The starting design is a 66-residue minibinder directed at the chemotaxis protein CheX from Chloroflexota. It has no reliably defined position on its target. All structures and binding effects described here are computed, not measured.

Target sequence: MQVDLVHIFIKAAIEVLRQEIGEEAAAGSVKVLSSAQTSEEVTVIIGVTGDVRGMVLLGMSERTAKQIVGRMMGEPCPLFDELAQSGIAEMGNVITGLATQGLEQAGYRATISPPALVAGGPGIIISTVNIRRFVVPLRTGVGDLVLHAALELAPTVRGQAAVNGHQAVPSSLPSA

Starting binder: MEPPYIEIEPYLKEGKAVADIYILDEELTKEEKLKIARKIVKKLIDSFDEIIILDSKGKILERYKN

Predicted structure:
Amino acid sequence: MQVDLVHIFIKAAIEVLRQEIGEEAAAGSVKVLSSAQTSEEVTVIIGVTGDVRGMVLLGMSERTAKQIVGRMMGEPCPLFDELAQSGIAEMGNVITGLATQGLEQAGYRATISPPALVAGGPGIIISTVNIRRFVVPLRTGVGDLVLHAALELAPTVRGQAAVNGHQAVPSSLPSA
Amino acid sequence: MEPPYIEIEPYLKEGKAVADIYILDEELTKEEKLKIARKIVKKLIDSFDEIIILDSKGKILERYKN
Repeated sequence: MQVDLVHIFIKAAIEVLRQEIGEEAAAGSVKVLSSAQTSEEVTVIIGVTGDVRGMVLLGMSERTAKQIVGRMMGEPCPLFDELAQSGIAEMGNVITGLATQGLEQAGYRATISPPALVAGGPGIIISTVNIRRFVVPLRTGVGDLVLHAALELAPTVRGQAAVNGHQAVPSSLPSA
Repeated sequence: MEPPYIEIEPYLKEGKAVADIYILDEELTKEEKLKIARKIVKKLIDSFDEIIILDSKGKILERYKN
């Protein structure tokens, strides 16, 4: 279940990156990490609520972020200033829009918060310790990004697989 | 002079999005730490249900709820 939700976000990120960079982005192997620090210099943080709940992070180097913004603007981006940072946050917003459409097509209604950008200039780092998450490298011609996703279905979401069984699965396991 | 050292830790707690922001530079006064933290909070508060500002020892300096 969580892997299927993560793939919706992976597909959205790849499509938006392809559009912004003008070349194909490729996802690497999905990994599960339960406790790890990350020091990506630029991180887009996306909160997800509704039928799907959790958090998605998109991390990259400052150099990669500037290259992406340069492609978006059609000219080199030598400084990762507030305008450039706004461009990366807007890319995050487009990713969330496509991911919302993917969730709706899968039968889930979710509200996605405006993305937050944290730029790791001197003295600032982002840590994802204590988040159990799926970690997906995304390779592009201007650099690599990392998608981190910790997503779950809300308890009120009806599972189609359980309905297809036509019977309640016995819940007789001891607590362990 | 080095810039502040800050660690941001996002996580889920009981279905809520929370960010702990550690201000690690202990040469700063509490008020200086909070001044820096508030700039970061403005960027993050719309994406989190709660933001907690801490010092390097994990002492809570301020909380924000959305």

Each candidate is built on, and compared with, the parent sequence, meaning the best design so far. Changes always refer to binder residues.

## Candidate 1: Y5L+E9L+G15E

The Y5L+E9L+G15E variant is expected to bind on par with the parent sequence. Positions 5 and 15 lie in loops and position 9 in the first strand. Neither design settles convincingly on the target, so there are no contacts to interpret, and the changes are dropped.

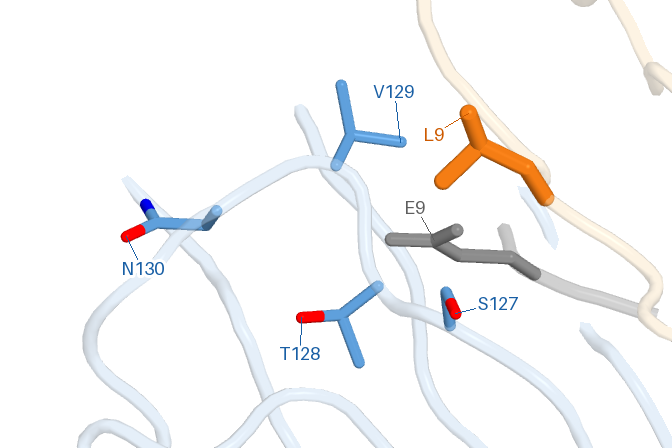
E9L near target Ser127 to Asn130, with the old side chain gray, the new one orange and target residues blue. In every panel, a dashed line is a polar contact in that particular model; the text goes by what most predictions agree on, which may be fewer bonds.

## Candidate 2: E9D

As for E9D, the binder is predicted to bind about as well as before. This first-strand side chain shortens but keeps its negative charge, and the binder's placement remains uncertain. The parent sequence stays.

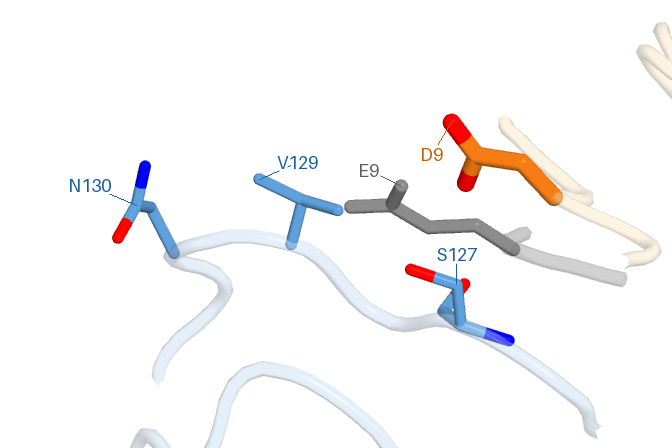
E9D beside target Ser127, Val129 and Asn130.

## Candidate 3: P3L+P10Q+S47E

Once P3L+P10Q+S47E is made, the modelled grip is looser than that of the parent sequence. Prolines leave a loop and the first strand, and the helix gains an acid. Without a dependable binding geometry the cause is unclear, and none is kept.

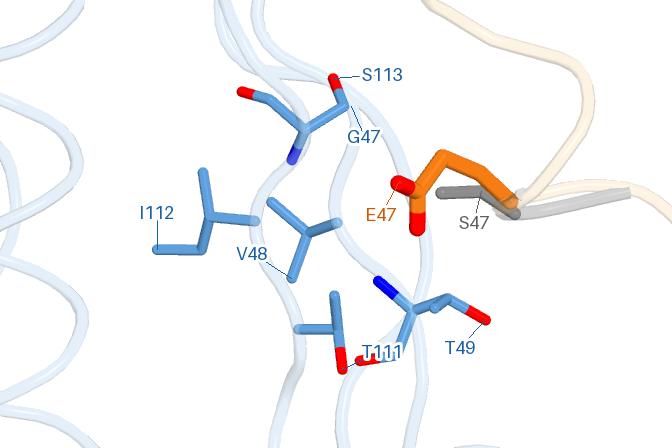
S47E near target Gly47, Thr49 and Ser113, with the old binder overlaid on the new pose.

## Candidate 4: K43A

In the K43A variant, predicted recognition of the target improves. The binder now takes a defined position, with the backbone of Ala43, in its helix, hydrogen bonding to target Ser113. A small side chain may ease the helix's approach in this particular sequence. K43A is carried forward.

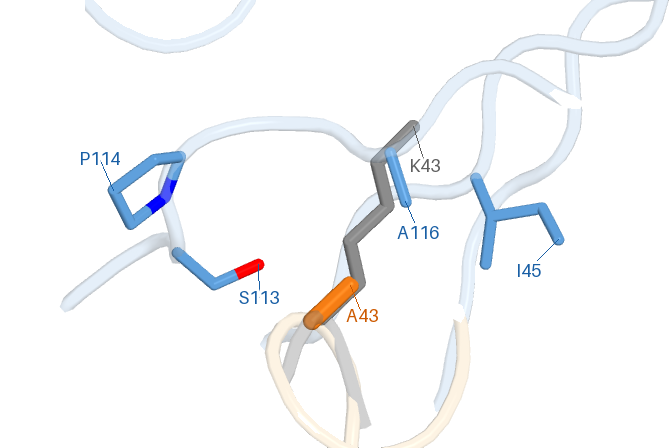
K43A near target Ser113, Pro114 and Ala116, with the old binder overlaid on the new pose.

## Candidate 5: I6M+P10L+Y11S

With I6M+P10L+Y11S, all in the first strand, the modelled binder holds the target more firmly. Met6 loses isoleucine's contact with target Val118 but adds a backbone hydrogen bond to Gly123. Where Pro10 rested on target Met55 and Thr128, Leu10 meets Met55, Leu57 and Ile126 and pairs its backbone with Ser127 and Val129. Binder position 11 stays peripheral.

Proline has no amide hydrogen to donate, so replacing it plausibly extends the pairing between strands, though that change is not tested alone. All three are kept.

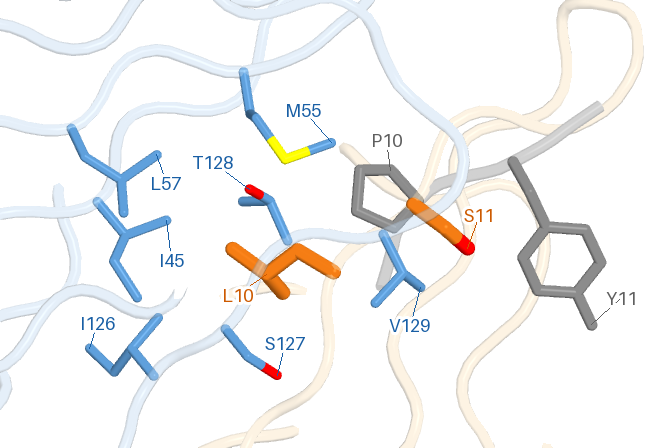
P10L and Y11S with target Met55, Leu57 and Ile126 to Val129.

## Candidate 6: M6I

The M6I variant is expected to bind more weakly than the parent sequence. Isoleucine still touches target Ile124 and pairs with Ile125, but the backbone bond to Gly123 disappears. This reversal isolates position 6, where unbranched methionine may let the strand's end lie closer to the target. Met6 stays.

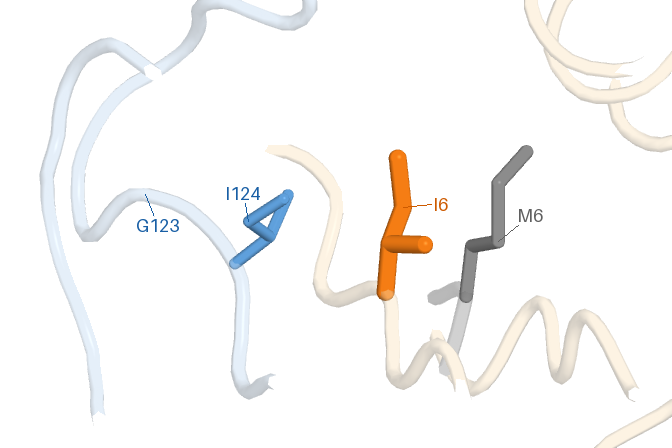
M6I beside target Gly123 and Ile124.

## Candidate 7: E9D+A17L+A43K

As for E9D+A17L+A43K, the binder ends up with better predicted binding. Asp9 keeps the contact with target Val129. In the second strand, Leu17 reaches target Gly54, where alanine had no lasting partner, and the restored Lys43 hydrogen bonds to the backbone of target Leu117. Binder Leu10 also gains target Ile45, while binder Phe48 leaves Met55.

All three are carried forward and share the credit. Lysine's return suggests that the best residue at a position depends on the surrounding sequence.

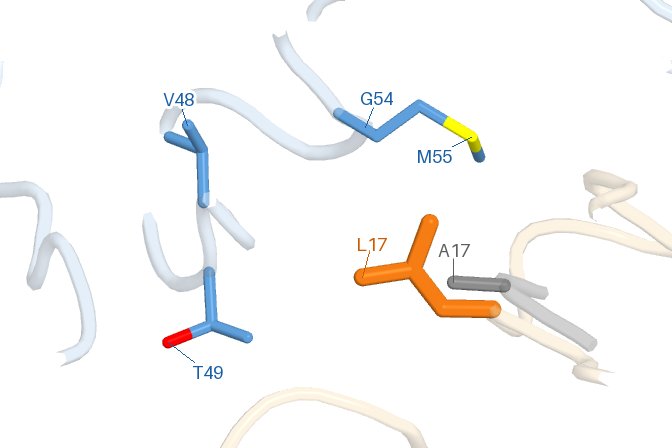
A17L near target Val48, Thr49, Gly54 and Met55.

## Candidate 8: P4V+E7D+L17A

Once P4V+E7D+L17A is made, the binder is predicted to grip far more loosely. Loop residue Pro4 lay against target Gly123 and Ile125, whereas valine only grazes Gly123. The shorter Asp7 loses a hydrogen bond to target Ser127 and most of its contact with Ile125, and Ala17 gives up target Gly54. These losses probably add up, and the changes are discarded.

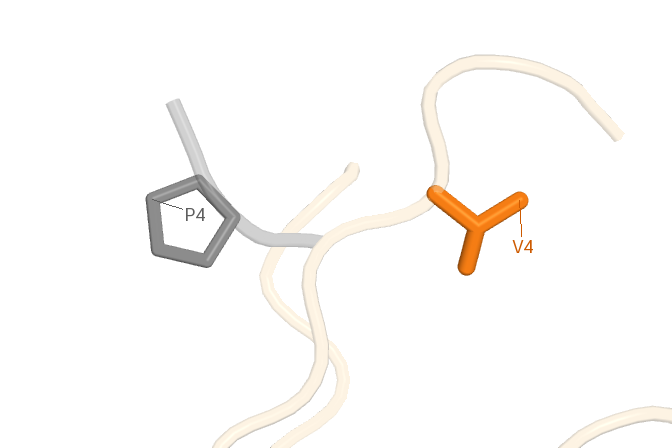
P4V with the old binder overlaid on the new pose and no target residue near enough to draw.

## Candidate 9: I8W

In the I8W variant, computed recognition is far poorer than in the parent sequence. Ile8, in the first strand, sits on target Ile124 and Ile126. Tryptophan keeps the backbone pairing but trades Ile124 for target Ile45 and Val118, while binder Pro4 and Leu17 lose target Gly123 and Gly54, respectively. The bulky ring seems to shift the surrounding interface, and Ile8 is retained.

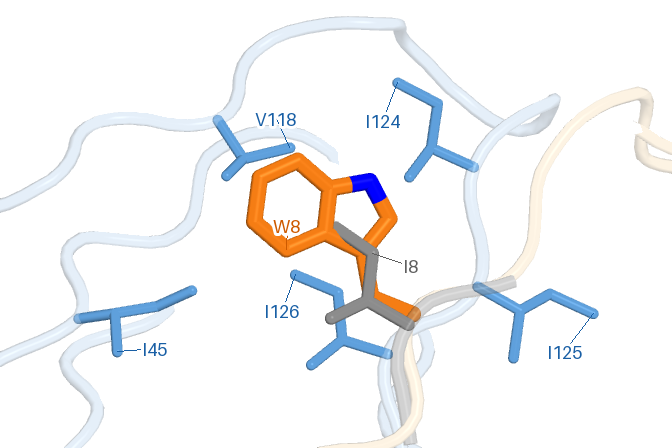
I8W among target Ile45, Val118, Ile124 and Ile126.

## Candidate 10: M6F+I8R+L17M

With M6F+I8R+L17M, the modelled hold is much less firm. The binder sits differently: Phe6 touches target Ile125 without backbone pairing, Arg8 has no stable partner, and Met17 moves to target Arg53, Ile131 and Glu152. Placing a charge against a hydrophobic patch is a likely cause, although I8R is not isolated. The parent sequence stands.

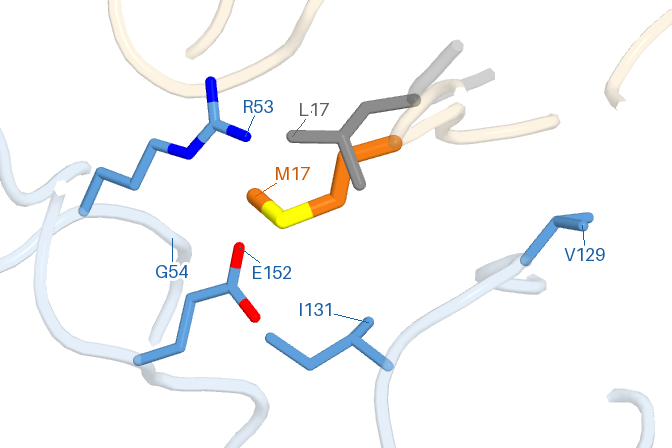
L17M near target Arg53, Ile131 and Glu152, with the old binder overlaid on the new pose.

## Candidate 11: L44F

The L44F variant is expected to show weaker binding. This helix position moves from target Ile45 to Ala116 and Val118. Meanwhile binder Lys43 loses its bond to target Leu117, and binder Ile8 loses Ile126. The larger ring may crowd the helix against the target's sheet, and it is not kept.

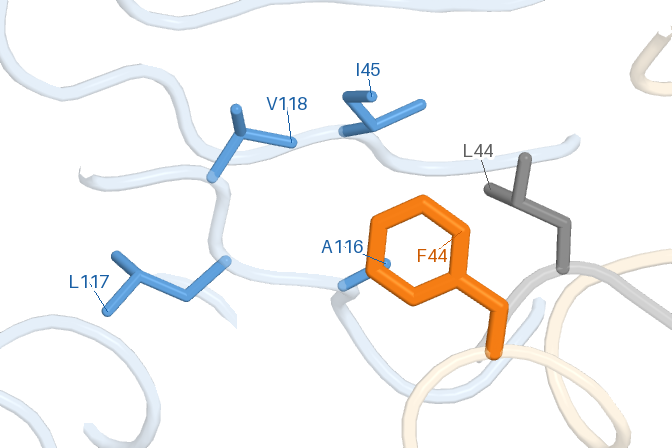
L44F with target Ile45 and Ala116 to Val118.

## Candidate 12: I40S

As for I40S, predicted binding ends up worse. Ile40, in the helix, only brushes target Val118, and serine makes no lasting contact. Binder Ile8 again loses target Ile126, so Ile40 may support the interface indirectly through hydrophobic packing. Isoleucine remains.

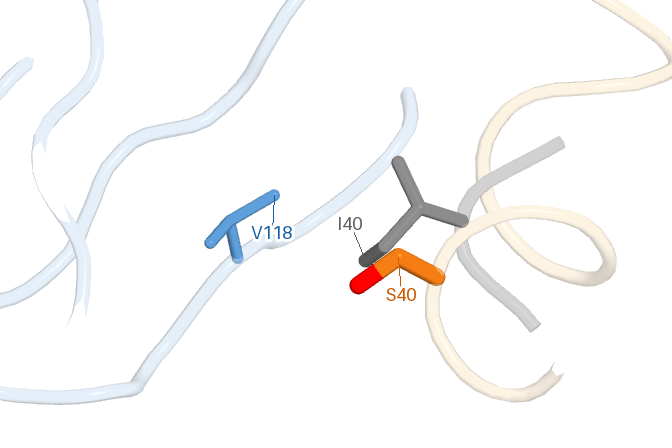
I40S near target Val118.

## Candidate 13: E7R

Once E7R is made, the binder is predicted to grip more tightly than the parent sequence. Arginine still lies against target Ile125, as suits its long aliphatic stem, but glutamate's hydrogen bond to Ser127 goes, as does one between binder Gly15 and target Arg53. The contacts do not explain the gain from this first-strand charge reversal. E7R is carried forward.

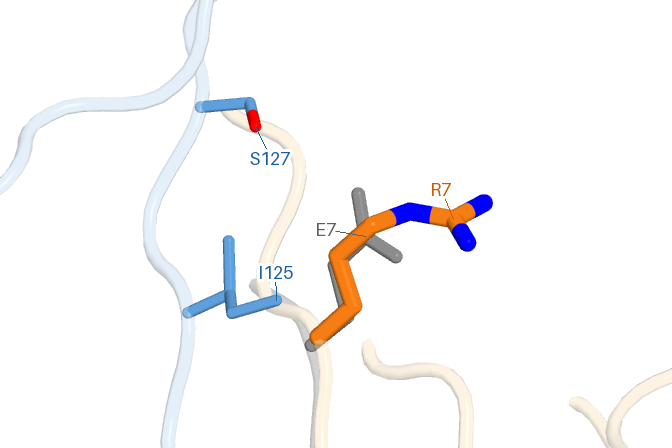
E7R beside target Ile125 and Ser127.

## Candidate 14: Y5T+L12I+E14D

In the Y5T+L12I+E14D variant, modelled recognition is poorer. Thr5 hydrogen bonds to target Gly123 but lacks tyrosine's packing against Gly123 and Ile124. Strand position 12 shifts from target Ile131 and Glu152 to Arg53 and Gly54, while loop position 14 still has no steady partner. Binder Leu10 also loses target Leu57. Disturbed packing may be responsible, and the changes are dropped.

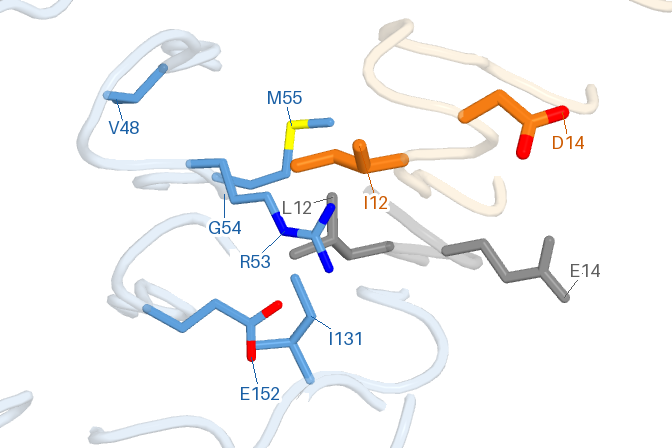
L12I and E14D with target Arg53, Gly54, Ile131 and Glu152.

## Candidate 15: L17N

With L17N, the binder is predicted to hold the target about as firmly. Leucine covers target Gly47 and Gly54, whereas asparagine keeps only Gly54 and adds a hydrogen bond to its backbone. Glycine leaves the main chain accessible, so a polar contact may offset lost packing. The parent sequence keeps Leu17.

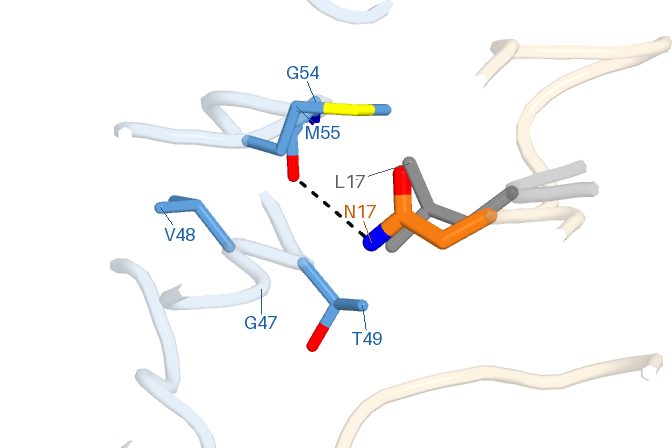
L17N near target Gly47, Gly54 and Met55.

## Candidate 16: D9N+L10F+L44N

The D9N+L10F+L44N variant is expected to bind far more weakly. Asn9 moves from target Val129 to Ser127, and Phe10 loses both target Leu57 and the backbone pairing with Val129. Both asparagines form new hydrogen bonds, Asn9 to target Ser127 and Asn44 to Leu117, but these apparently cannot make up for a poorer strand fit. No single change can be blamed, and none is kept.

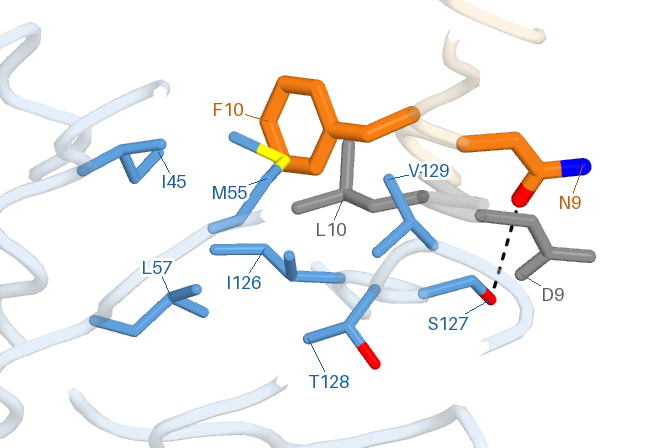
L10F and D9N with target Met55, Leu57, Ser127 and Val129.

## Candidate 17: I8S

As for I8S, computed binding ends up far worse. Serine preserves the backbone bonds to target Ile125 and Ser127 but no longer covers Ile124 and Ile126. Binder Met6 and Leu10 also lose target Ile124 and Leu57, respectively. Backbone pairing thus appears to need hydrophobic packing alongside it. Ile8 stays.

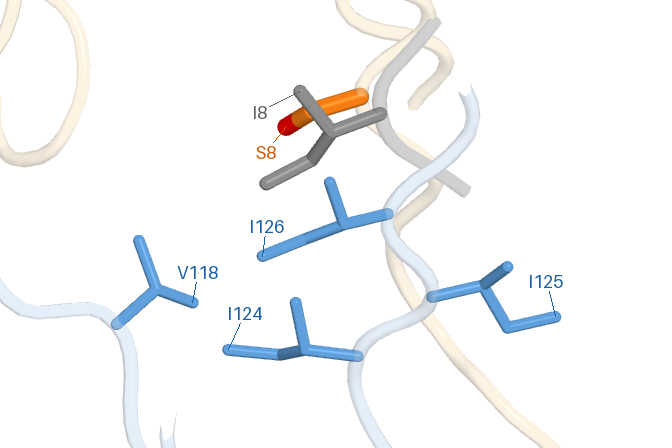
I8S with target Val118 and Ile124 to Ile126.

## The resulting design

The best design is candidate 13, with far better predicted binding than the start and a confidently modelled interface. It carries I6M+E7R+E9D+P10L+Y11S+A17L, with position 43 back at lysine.

Final binder: MEPPYMRIDLSLKEGKLVADIYILDEELTKEEKLKIARKIVKKLIDSFDEIIILDSKGKILERYKN

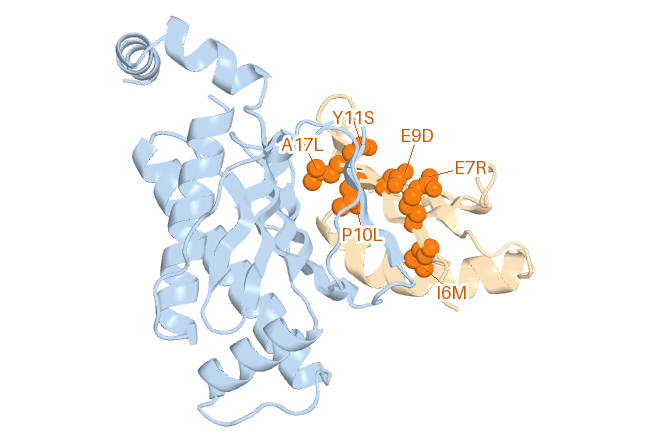
The final complex, with the target pale blue, the binder pale orange and side chains that differ from the start as orange spheres.

## What the target wants

The predictions favor a binder strand that pairs with target Gly123, Ile125, Ser127 and Val129 through the backbones of binder positions 6, 8 and 10. Methionine is preferred to isoleucine at 6. Position 8 calls for a medium hydrophobic side chain, with isoleucine covering target Ile124 and Ile126. Leucine at 10 fits target Ile45, Met55, Leu57 and Ile126.

Around this core, binder Pro4, Tyr5 and Leu12 add packing, arginine is favored over glutamate at 7, and position 17 accepts leucine or asparagine against target Gly54. In the binder's helix, Ile40 and Leu44 appear to give hydrophobic support, while Lys43 and Ser47 supply hydrogen bonds.

The predictions argue against very bulky or small polar residues at binder position 8, serine at 40 and phenylalanine at 44. Less directly, from combined changes, they also disfavor a charge at 8 and proline or phenylalanine at 10.